Side-chain changes in an antibody Fv designed against a YcfA-like protein

The target is a YcfA-like protein from Nocardiaceae, with the sequence: MGASWPAVNIEKLLRILTHHCGEPTRIRGSHHYFRSPYNNRQVLLAMHNKEMWGPHVRKLLVAGLGLSEEEARREVSR

The starting antibody Fv has the sequence: VH: EVQLVESGGGLVQPGGSLRLSCAASGFTLSNYYMHWVRQAPGKGLEWVASIYSYVGSTYYADSVKGRFTISADTSKNTAYLQMNSLRAEDTAVYYCARFPSPNNDGNNRSYWGQGTLVTVSS VL: DIQMTQSPSSLSASVGDRVTITCRASQSIYRFLAWYQQKPGKAPKLLIYSVSNLASGVPSRFSGSRSGTDFTLTISSLQPEDFATYYCQQRGVSSVTFGEGTKVEIK

This is the structural model for those sequences.
């Protein structure tokens, strides 16, 4: 049984990304770009919705940023 | 042209308080992590505190936690370091600084003020 | 808490010498490593960011490298203006740590 992922407030995701990546590499409108220190990949957070759907949160933090599933769940539950 | 100007240093007795200011020009302060770094006479560099005003995050060295508070006034483009319960070992030149981002070629410069001296002595 | 152990604490060298300064991080810091130069009475100046990238206006005789948690600053041919104190810096997002510094003196 896989635990579901909650929707997460977009400003909380911004704080999580800045905590791990530092300042955005670029901000263009609502698009905040980061570069992960863990996998050197670009991570994009679009700030035009209030929340991000749970499966997209998982993809952003695990596949994108490079956190383990446990680390990502800890960040969002905090 | 980017400039950082510290002010507010001086002589203070142990247990006293002092507030340092870092006036930034040439960039929007809230878009960058801003740092305070101190250097005791004849000693090395010691990080003190950081603030990222865009999201409101603050961080402190263990040696100053509970005594120092970093803050910013974005309308004045200025960062502050409120120093309470000062001790002799807090005597140092205090710099404010902007560092390159950890993994960001677009933010790859460092800027430092000239420093402000804080002397904690009886 | 991340500690940066810098060595040597001082060295004497002649113009033209190859100089090597090292820092060891107490845990992985990825590529969050910079090098600074400081002359007496002045604020530090950035030399290298992200391990090996030269800051703007820094001469190519300066270089940086990494092997695991060991980081090296090299000056390939020391010049008179290079006599100064050098610091490594780890800059994570929740903490910053400087090495103890290396004073490079003229022999």
């Amino acid at each position: 049984m896989g635990a579901s992922w909650p929707a997460v407030n977009i400003e909380k995701l911004l704080r999580i990304l800045t905590h791990h990546c530092g300042e955005p590499t670029r901000i263009r409108g609502s698009h905040h770009y980061f570069r992960s220190p863990y996998n050197n990949r670009q991570v994009l957070l679009a700030m035009h919705n209030k929340e991000m759907w749970g499966p997209h949160v998982r993809k952003l933090l695990v596949a994108g940023l490079g956190l383990s599933e446990e680390e990502a769940r800890r960040e969002v539950s905090r | 042209e980017v400039q950082l100007v510290e002010s507010g240093g001086g002589l203070v007795q142990p247990g006293g308080s002092l507030r340092l200011s870092c006036a930034a020009s040439g960039f929007t302060l809230s878009n960058y992590y801003m740092h305070w770094v101190r250097q005791a006479p004849g000693k090395g560099l010691e990080w003190v505190a950081s603030i990222y005003s865009y999201v409101g995050s603050t961080y402190y060295a263990d040696s100053v936690k509970g005594r120092f508070t970093i803050s910013a006034d974005t309308s004045k483009n200025t960062a502050y370091l409120q120093m309470n319960s000062l001790r002799a070992e807090d005597t140092a030149v205090y710099y404010c600084a902007r560092f390159p981002s950890p993994n960001n070629d677009g933010n790859n410069r460092s800027y430092w003020g000239q420093g402000t001296l804080v002397t904690v002595s009886s | 808490d991340i500690q940066m152990t810098q060595s040597p604490s001082s060295l004497s060298a002649s113009v033209g010498d190859r100089v090597t300064i090292t820092c060891r991080a107490s845990q992985s810091i990825y590529r969050f490593l910079a090098w600074y130069q400081q002359k007496p009475g002045k604020a530090p100046k950035l030399l290298i960011y992200s391990v090996s990238n030269l800051a703007s206006g820094v001469p190519s005789r300066f270089s940086g490298s990494r092997s695991g948690t060991d980081f090296t600053l090299t000056i390939s041919s020391l010049q008179p203006e290079d006599f100064a104190t050098y610091y490594c810096q780890q800059r994570g997002v929740s903490s910053v740590t400087f090495g103890e510094g290396t004073k490079v003196e003229i022999k």

The site spans a helical stretch of the target (Leu14, Arg15 and Thr18 to Cys21), the loop that follows it (Gly22 to Pro24), nearby strand residues (Thr25, Ile27, His32 and Arg35) and a loop bearing Pro37 and Tyr38. In the starting design, VH covers much of the helix and the strands, VL reaches His19, Pro37 and Tyr38, and both chains meet Glu23.

Each chain is numbered sequentially. Antibody residues are labelled VH or VL, and unlabelled residue numbers belong to the target. All structures and effects on binding are computed, and none has been measured.

The first mutant is VH Tyr33Phe, in CDR-H1, where the tyrosine rests on Gly22 and Glu23 and hydrogen bonds to the Thr18 backbone. Predicted affinity increases, and the change is carried forward. Phenylalanine keeps the packing and a main-chain hydrogen bond to Glu23, while VH Tyr52 gains contact with Pro24. The bond to Thr18 is gone, which suggests that the hydroxyl does not repay the cost of removing it from water.

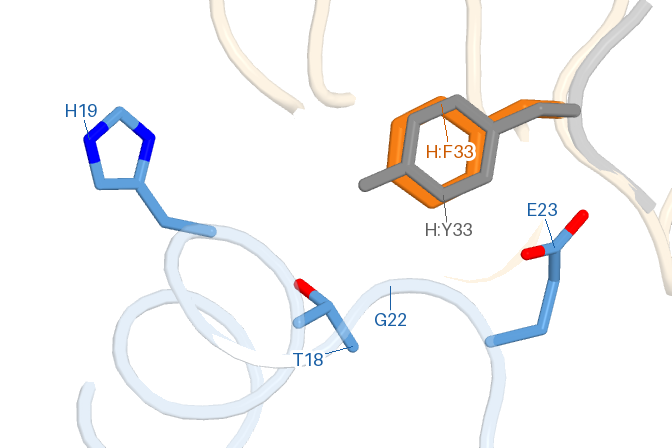
VH Tyr33Phe, with the old side chain in gray, the new one in orange, and target Thr18, His19, Gly22 and Glu23 in blue. These views use one predicted model apiece and draw its polar contacts as dashes; only those that persist from model to model count as bonds in the text.

VL Phe32Leu replaces a CDR-L1 ring that lies against Pro37. The mutant scores about level with the best design so far and is not kept. Leucine also reaches Pro37, so this contact seems not to need an aromatic ring. Elsewhere, VH Phe33 loses its bond to Glu23, and VH Tyr54 its contact with Leu14.

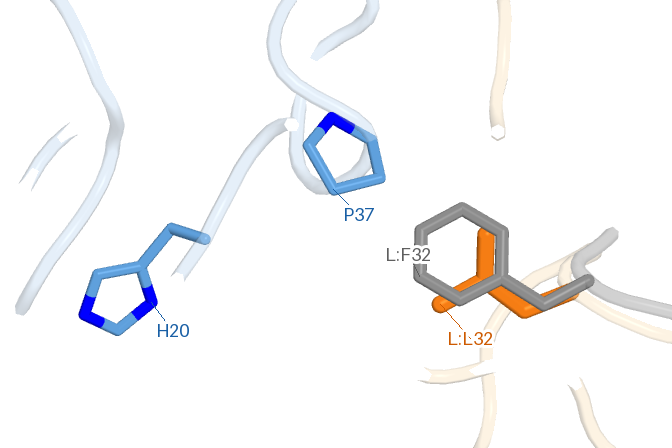
VL Phe32Leu beside target His20 and Pro37.

The next mutant pairs VH Tyr54Trp with VL Tyr30Trp. The VH tyrosine sits against Leu14, Ile27 and His32, hydrogen bonding to the histidine, and the VL tyrosine touches Tyr38. The calculation strongly disfavors the pair and cannot place the antibody reliably on the target. The larger indole may fit poorly at either position, but there are no dependable contacts to show which.

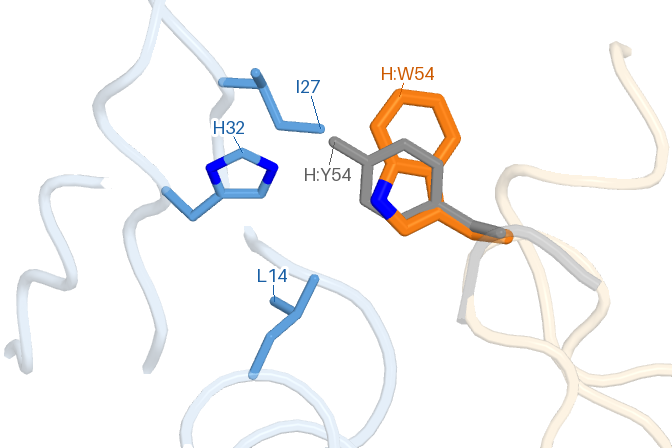
VH Tyr54Trp with target Leu14, Ile27 and His32.

VH Ser57Lys lengthens a CDR-H2 residue that only grazes Arg15. This mutant scores below the best design so far. Lysine lies against Arg15, and VH Tyr59 loses its hydrogen bond to His19. Bringing positive charges together probably costs more than the added packing returns.

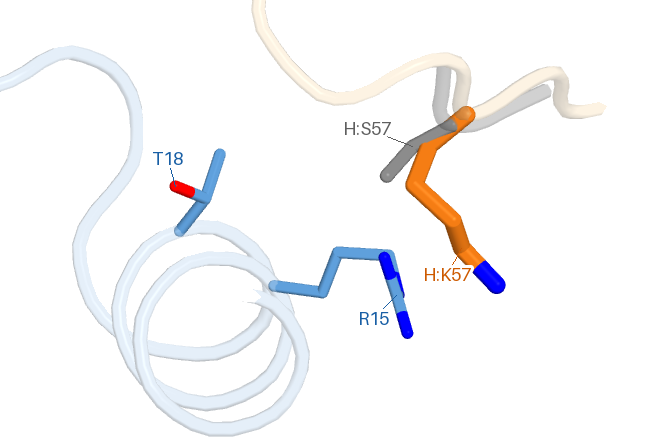
VH Ser57Lys near target Arg15 and Thr18.

VH Ser101Asn and VL Val93Arg alter both CDR3 loops, where the serine hydrogen bonds to Glu23 and the valine touches His19. Together they are expected to enhance affinity, and both are kept. The asparagine still bonds to Glu23 and also reaches the backbone of Cys21 and Glu23. The arginine lies along His19 and His20 and hydrogen bonds to Tyr38. Nearby, VH Asn103 gains contact with Pro37 and a bond to the Cys21 backbone, and VH Asn104 bonds to the Pro24 backbone. This wider polar network plausibly explains the gain, although neither change is isolated.

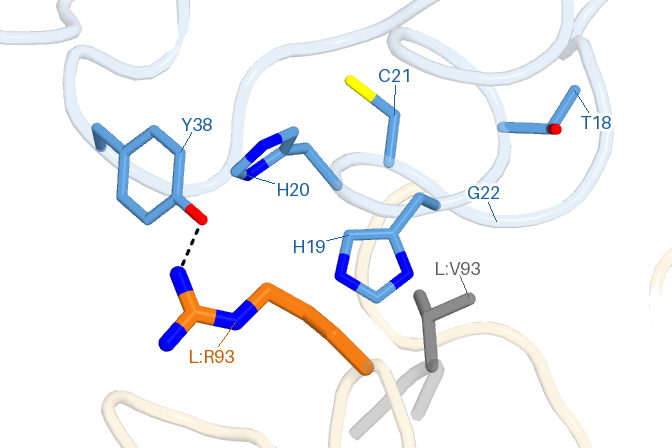
VL Val93Arg with target Thr18 to Gly22 and Tyr38.

VH Val55Ile enlarges a residue resting on Leu14 and Arg15, while VH Pro102Arg replaces a proline with no lasting target contact. Predicted affinity decreases sharply. Isoleucine adds contact with Thr18, and arginine bonds to the backbone of Thr18 and His19. However, VH Asn101 loses bonds to Cys21 and the Glu23 side chain, and VH Tyr59 its bond to His19. The new contacts appear to displace more valuable ones.

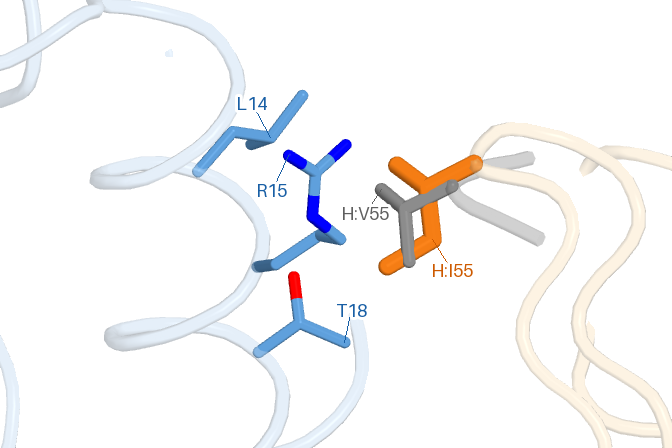
VH Val55Ile with target Leu14, Arg15 and Thr18.

VH Pro102Arg is then combined with VH Asn31Leu, at a position in marginal contact with Glu23. The calculation disfavors this mutant. Both new side chains only brush the target, VH Asn101 loses the same bonds, and VH Asn103 leaves Pro37. The recurring loss hints that the proline holds CDR-H3 in shape, though its replacement is never tested alone.

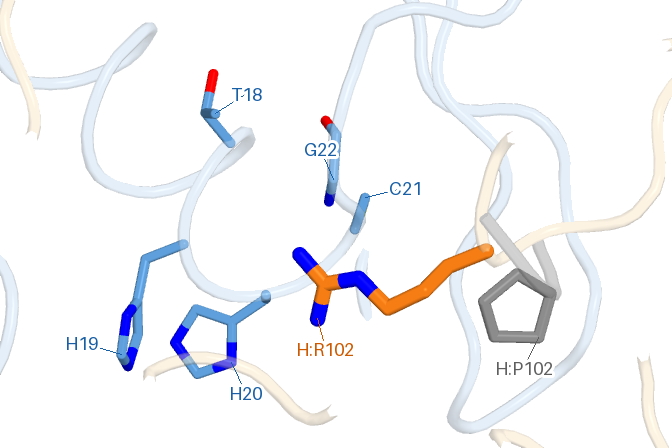
VH Pro102Arg alongside target Thr18 to Gly22.

VH Asn104Leu removes an amide from a residue that touches Thr25 and hydrogen bonds to the Pro24 backbone. The mutant scores far below the best design so far. Leucine keeps the Thr25 contact but not the bond, and the links from VH Asn101 to Cys21 and VH Asn107 to Glu23 also disappear. Since the side chains are similar in size, the amide probably matters by organizing the loop's hydrogen bonds.

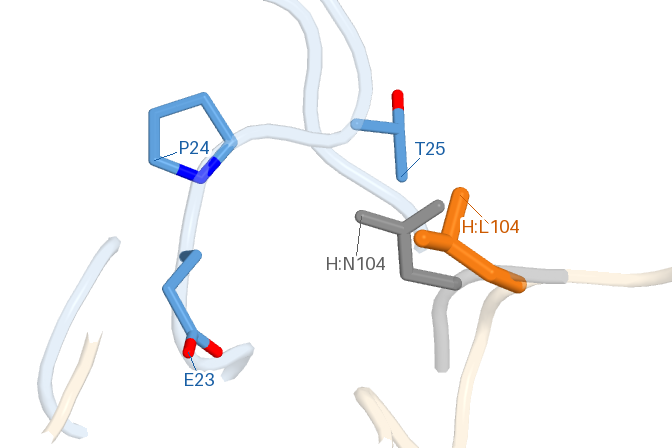
VH Asn104Leu with target Glu23, Pro24 and Thr25.

VH Tyr52Ser and VH Asn107Leu replace a ring that covers Thr18 and Glu23 and an asparagine that bonds to Glu23. They are expected to reduce affinity greatly. The modelled complex is too uncertain for its contacts to be read, so loss of support around Glu23 is only a possible explanation.

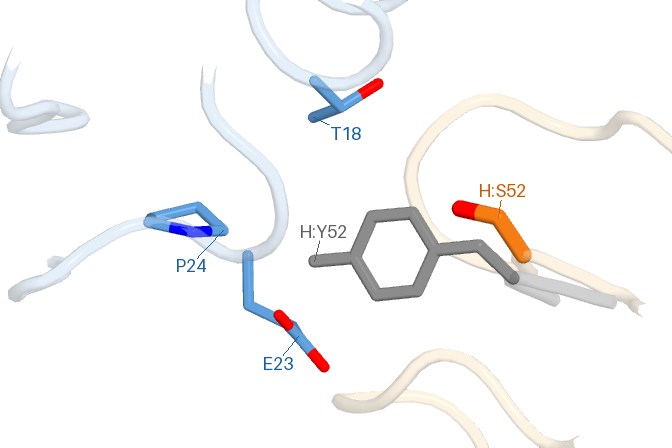
VH Tyr52Ser, superimposed on the earlier design's pose, with target Thr18, Glu23 and Pro24.

Another mutant joins VH Asn101Asp to VH Asp105Tyr. The original asparagine bonds to Cys21 and Glu23, whereas the original aspartate scarcely reaches Arg35. A large decrease in predicted affinity follows. VH Asp101 loses the hydrogen bonds and puts a negative charge beside Glu23, the tyrosine makes little contact with Arg35, and VH Asn104 loses its bond to Pro24. Charge repulsion is a likely cause, although the tyrosine may contribute.

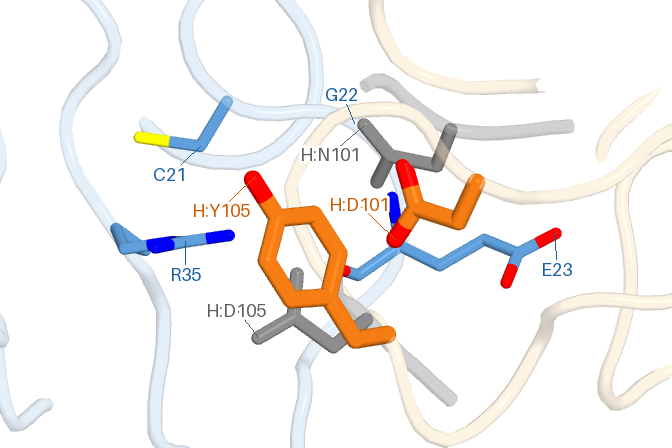
VH Asn101Asp and VH Asp105Tyr with target Cys21, Gly22, Glu23 and Arg35.

VH Tyr32Lys puts a positive charge where the tyrosine lightly touches Glu23. It is strongly disfavored by the calculation. Lysine does form a salt bridge with Glu23, but VH Asn101 loses its bonds to that side chain and to Cys21, and VH Asn104 its bond to Pro24. The lysine seems to compete with CDR-H3 for a glutamate that already has partners.

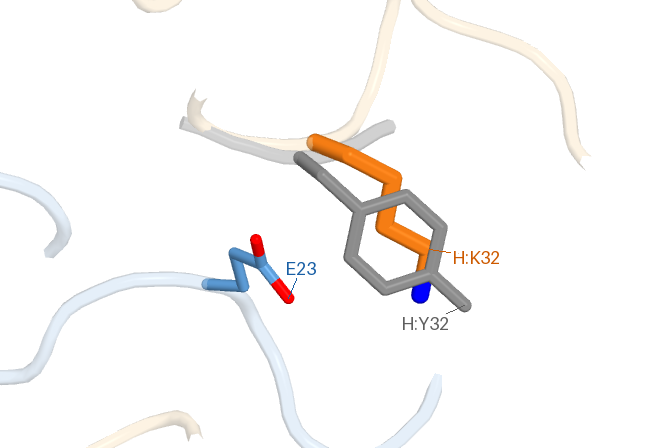
VH Tyr32Lys next to target Glu23.

VH Asn101Gln extends the amide that bonds to Cys21 and Glu23, and VL Phe32Lys replaces the ring on Pro37. The pair scores far below the best design so far. Glutamine keeps the backbone bonds but loses the bond to the Glu23 side chain, while lysine still touches Pro37. VH Asn103 loses its hold on Cys21 and Pro37, and VH Asn104 on Pro24. The extra methylene may shift CDR-H3, but the lysine could also be responsible.

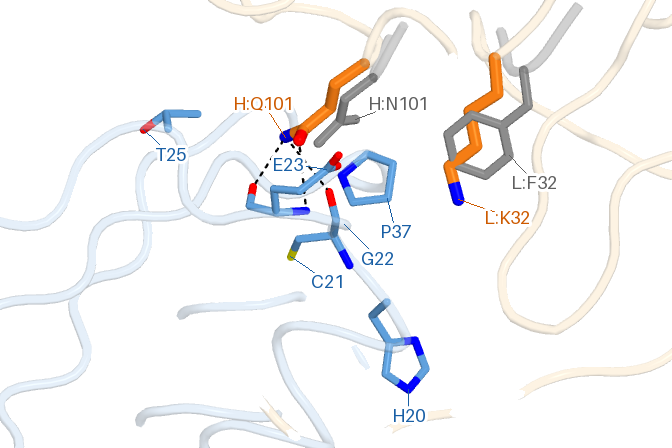
VH Asn101Gln and VL Phe32Lys with target His20 to Glu23, Thr25 and Pro37.

VH Asn103Lys changes a residue that bonds to the Cys21 backbone and lies against Arg35 and Pro37. Predicted affinity decreases steeply. Lysine retains the packing without the hydrogen bond. VH Asn104 also loses its bond to Pro24, and VL Arg91 its salt bridge with Glu23. A long cation beside Arg35 probably unsettles the surrounding network.

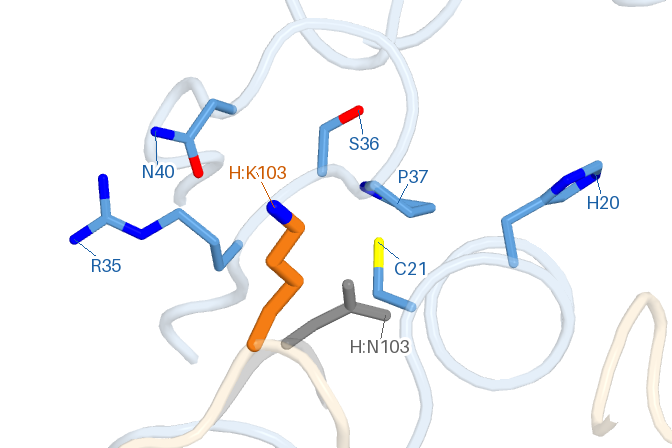
VH Asn103Lys with target His20, Cys21, Arg35 to Pro37 and Asn40.

VL Phe32Ala removes the ring on Pro37, while VL Gly92Phe adds one where glycine makes no consistent contact. The calculation favors this mutant, which becomes the best design so far. Alanine gives up Pro37, the new phenylalanine meets Tyr38, and VL Ser94 hydrogen bonds to His19, including backbone to backbone. Bonds from VH Tyr59 to His19, VH Asn104 to Pro24 and VH Asn107 to Glu23 are lost. Closer engagement by CDR-L3 apparently outweighs these losses. The alanine may make room for the new ring, but the contributions cannot be separated.

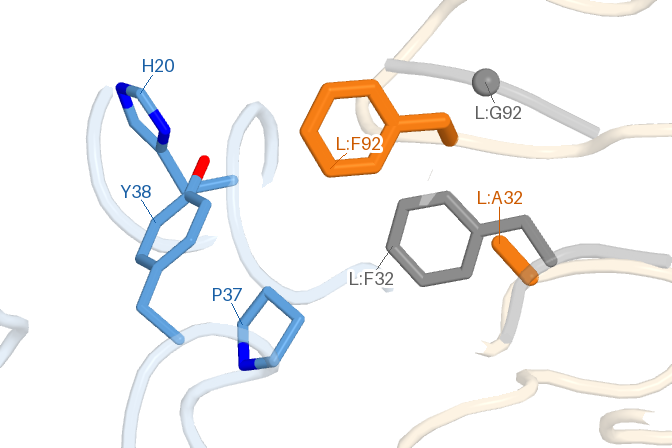
VL Phe32Ala and VL Gly92Phe with target His20, Pro37 and Tyr38.

VH Ser57Ala trims the serine at the edge of Arg15. Predicted affinity is essentially unchanged, and serine stays. Alanine has no stable target contact, while VH Phe33 gains one with Thr18. The hydroxyl appears dispensable, so the earlier lysine result more likely reflects added charge or bulk.

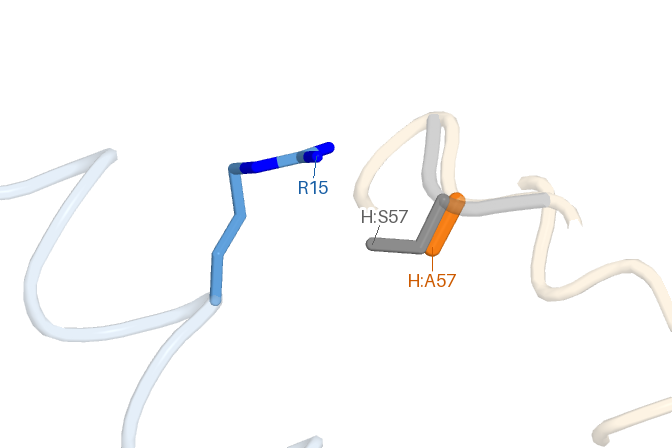
VH Ser57Ala near target Arg15.

VL Arg93Thr shortens a residue that now lies along His19 and His20, hydrogen bonds to His20 and Tyr38, and forms a salt bridge with Glu71. The mutant scores on a par with the best design so far, and arginine is retained. Threonine keeps only the His19 contact, while VH Tyr52 gains contact with Pro24. The contacts do not explain why so large a loss costs so little.

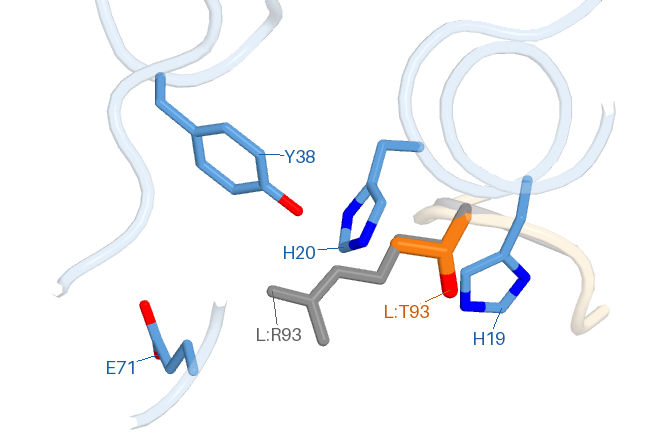
VL Arg93Thr with target His19, His20, Tyr38 and Glu71.

The best design overall carries VH Tyr33Phe, VH Ser101Asn, VL Phe32Ala, VL Gly92Phe and VL Val93Arg. It scores far above the starting design, and its interface is predicted with confidence.

Its sequence is: VH: EVQLVESGGGLVQPGGSLRLSCAASGFTLSNYFMHWVRQAPGKGLEWVASIYSYVGSTYYADSVKGRFTISADTSKNTAYLQMNSLRAEDTAVYYCARFPNPNNDGNNRSYWGQGTLVTVSS VL: DIQMTQSPSSLSASVGDRVTITCRASQSIYRALAWYQQKPGKAPKLLIYSVSNLASGVPSRFSGSRSGTDFTLTISSLQPEDFATYYCQQRFRSSVTFGEGTKVEIK

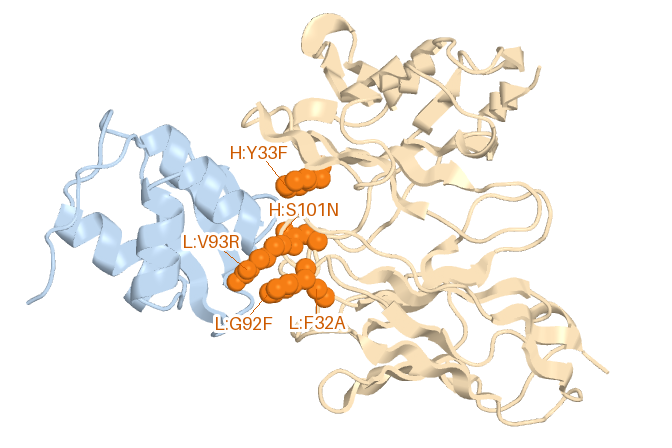
The whole final complex, with the target in pale blue, the antibody in pale orange and the side chains that differ from the start as orange spheres.

Against this target, the predictions favor a binder that surrounds the stretch from Cys21 to Thr25 with short, neutral hydrogen-bonding groups. Asparagine is preferred among the residues tried at VH 101, VH 103 and VH 104, probably supported by VH Pro102. Around Glu23, the favored design places phenylalanine at VH 33, tyrosine at VH 52 and a countercharge from VL Arg91. On one flank, VH Tyr54 and VH Val55 cover the patch around Leu14. On the other, VL Tyr30 and VL Phe92, accompanied by a small VL Ala32, present aromatic rings to Tyr38, while VL Ser94 bonds to His19. VH 57 accepts serine or alanine, and VL 93 arginine or threonine.

The predictions disfavor like charges beside Arg15, Glu23 or Arg35, paired tryptophans at VH 54 and VL 30, and the leucine, longer or charged replacements tried for the CDR-H3 asparagines. Even a new salt bridge to Glu23 is disfavored when it comes at the expense of that loop's hydrogen bonds.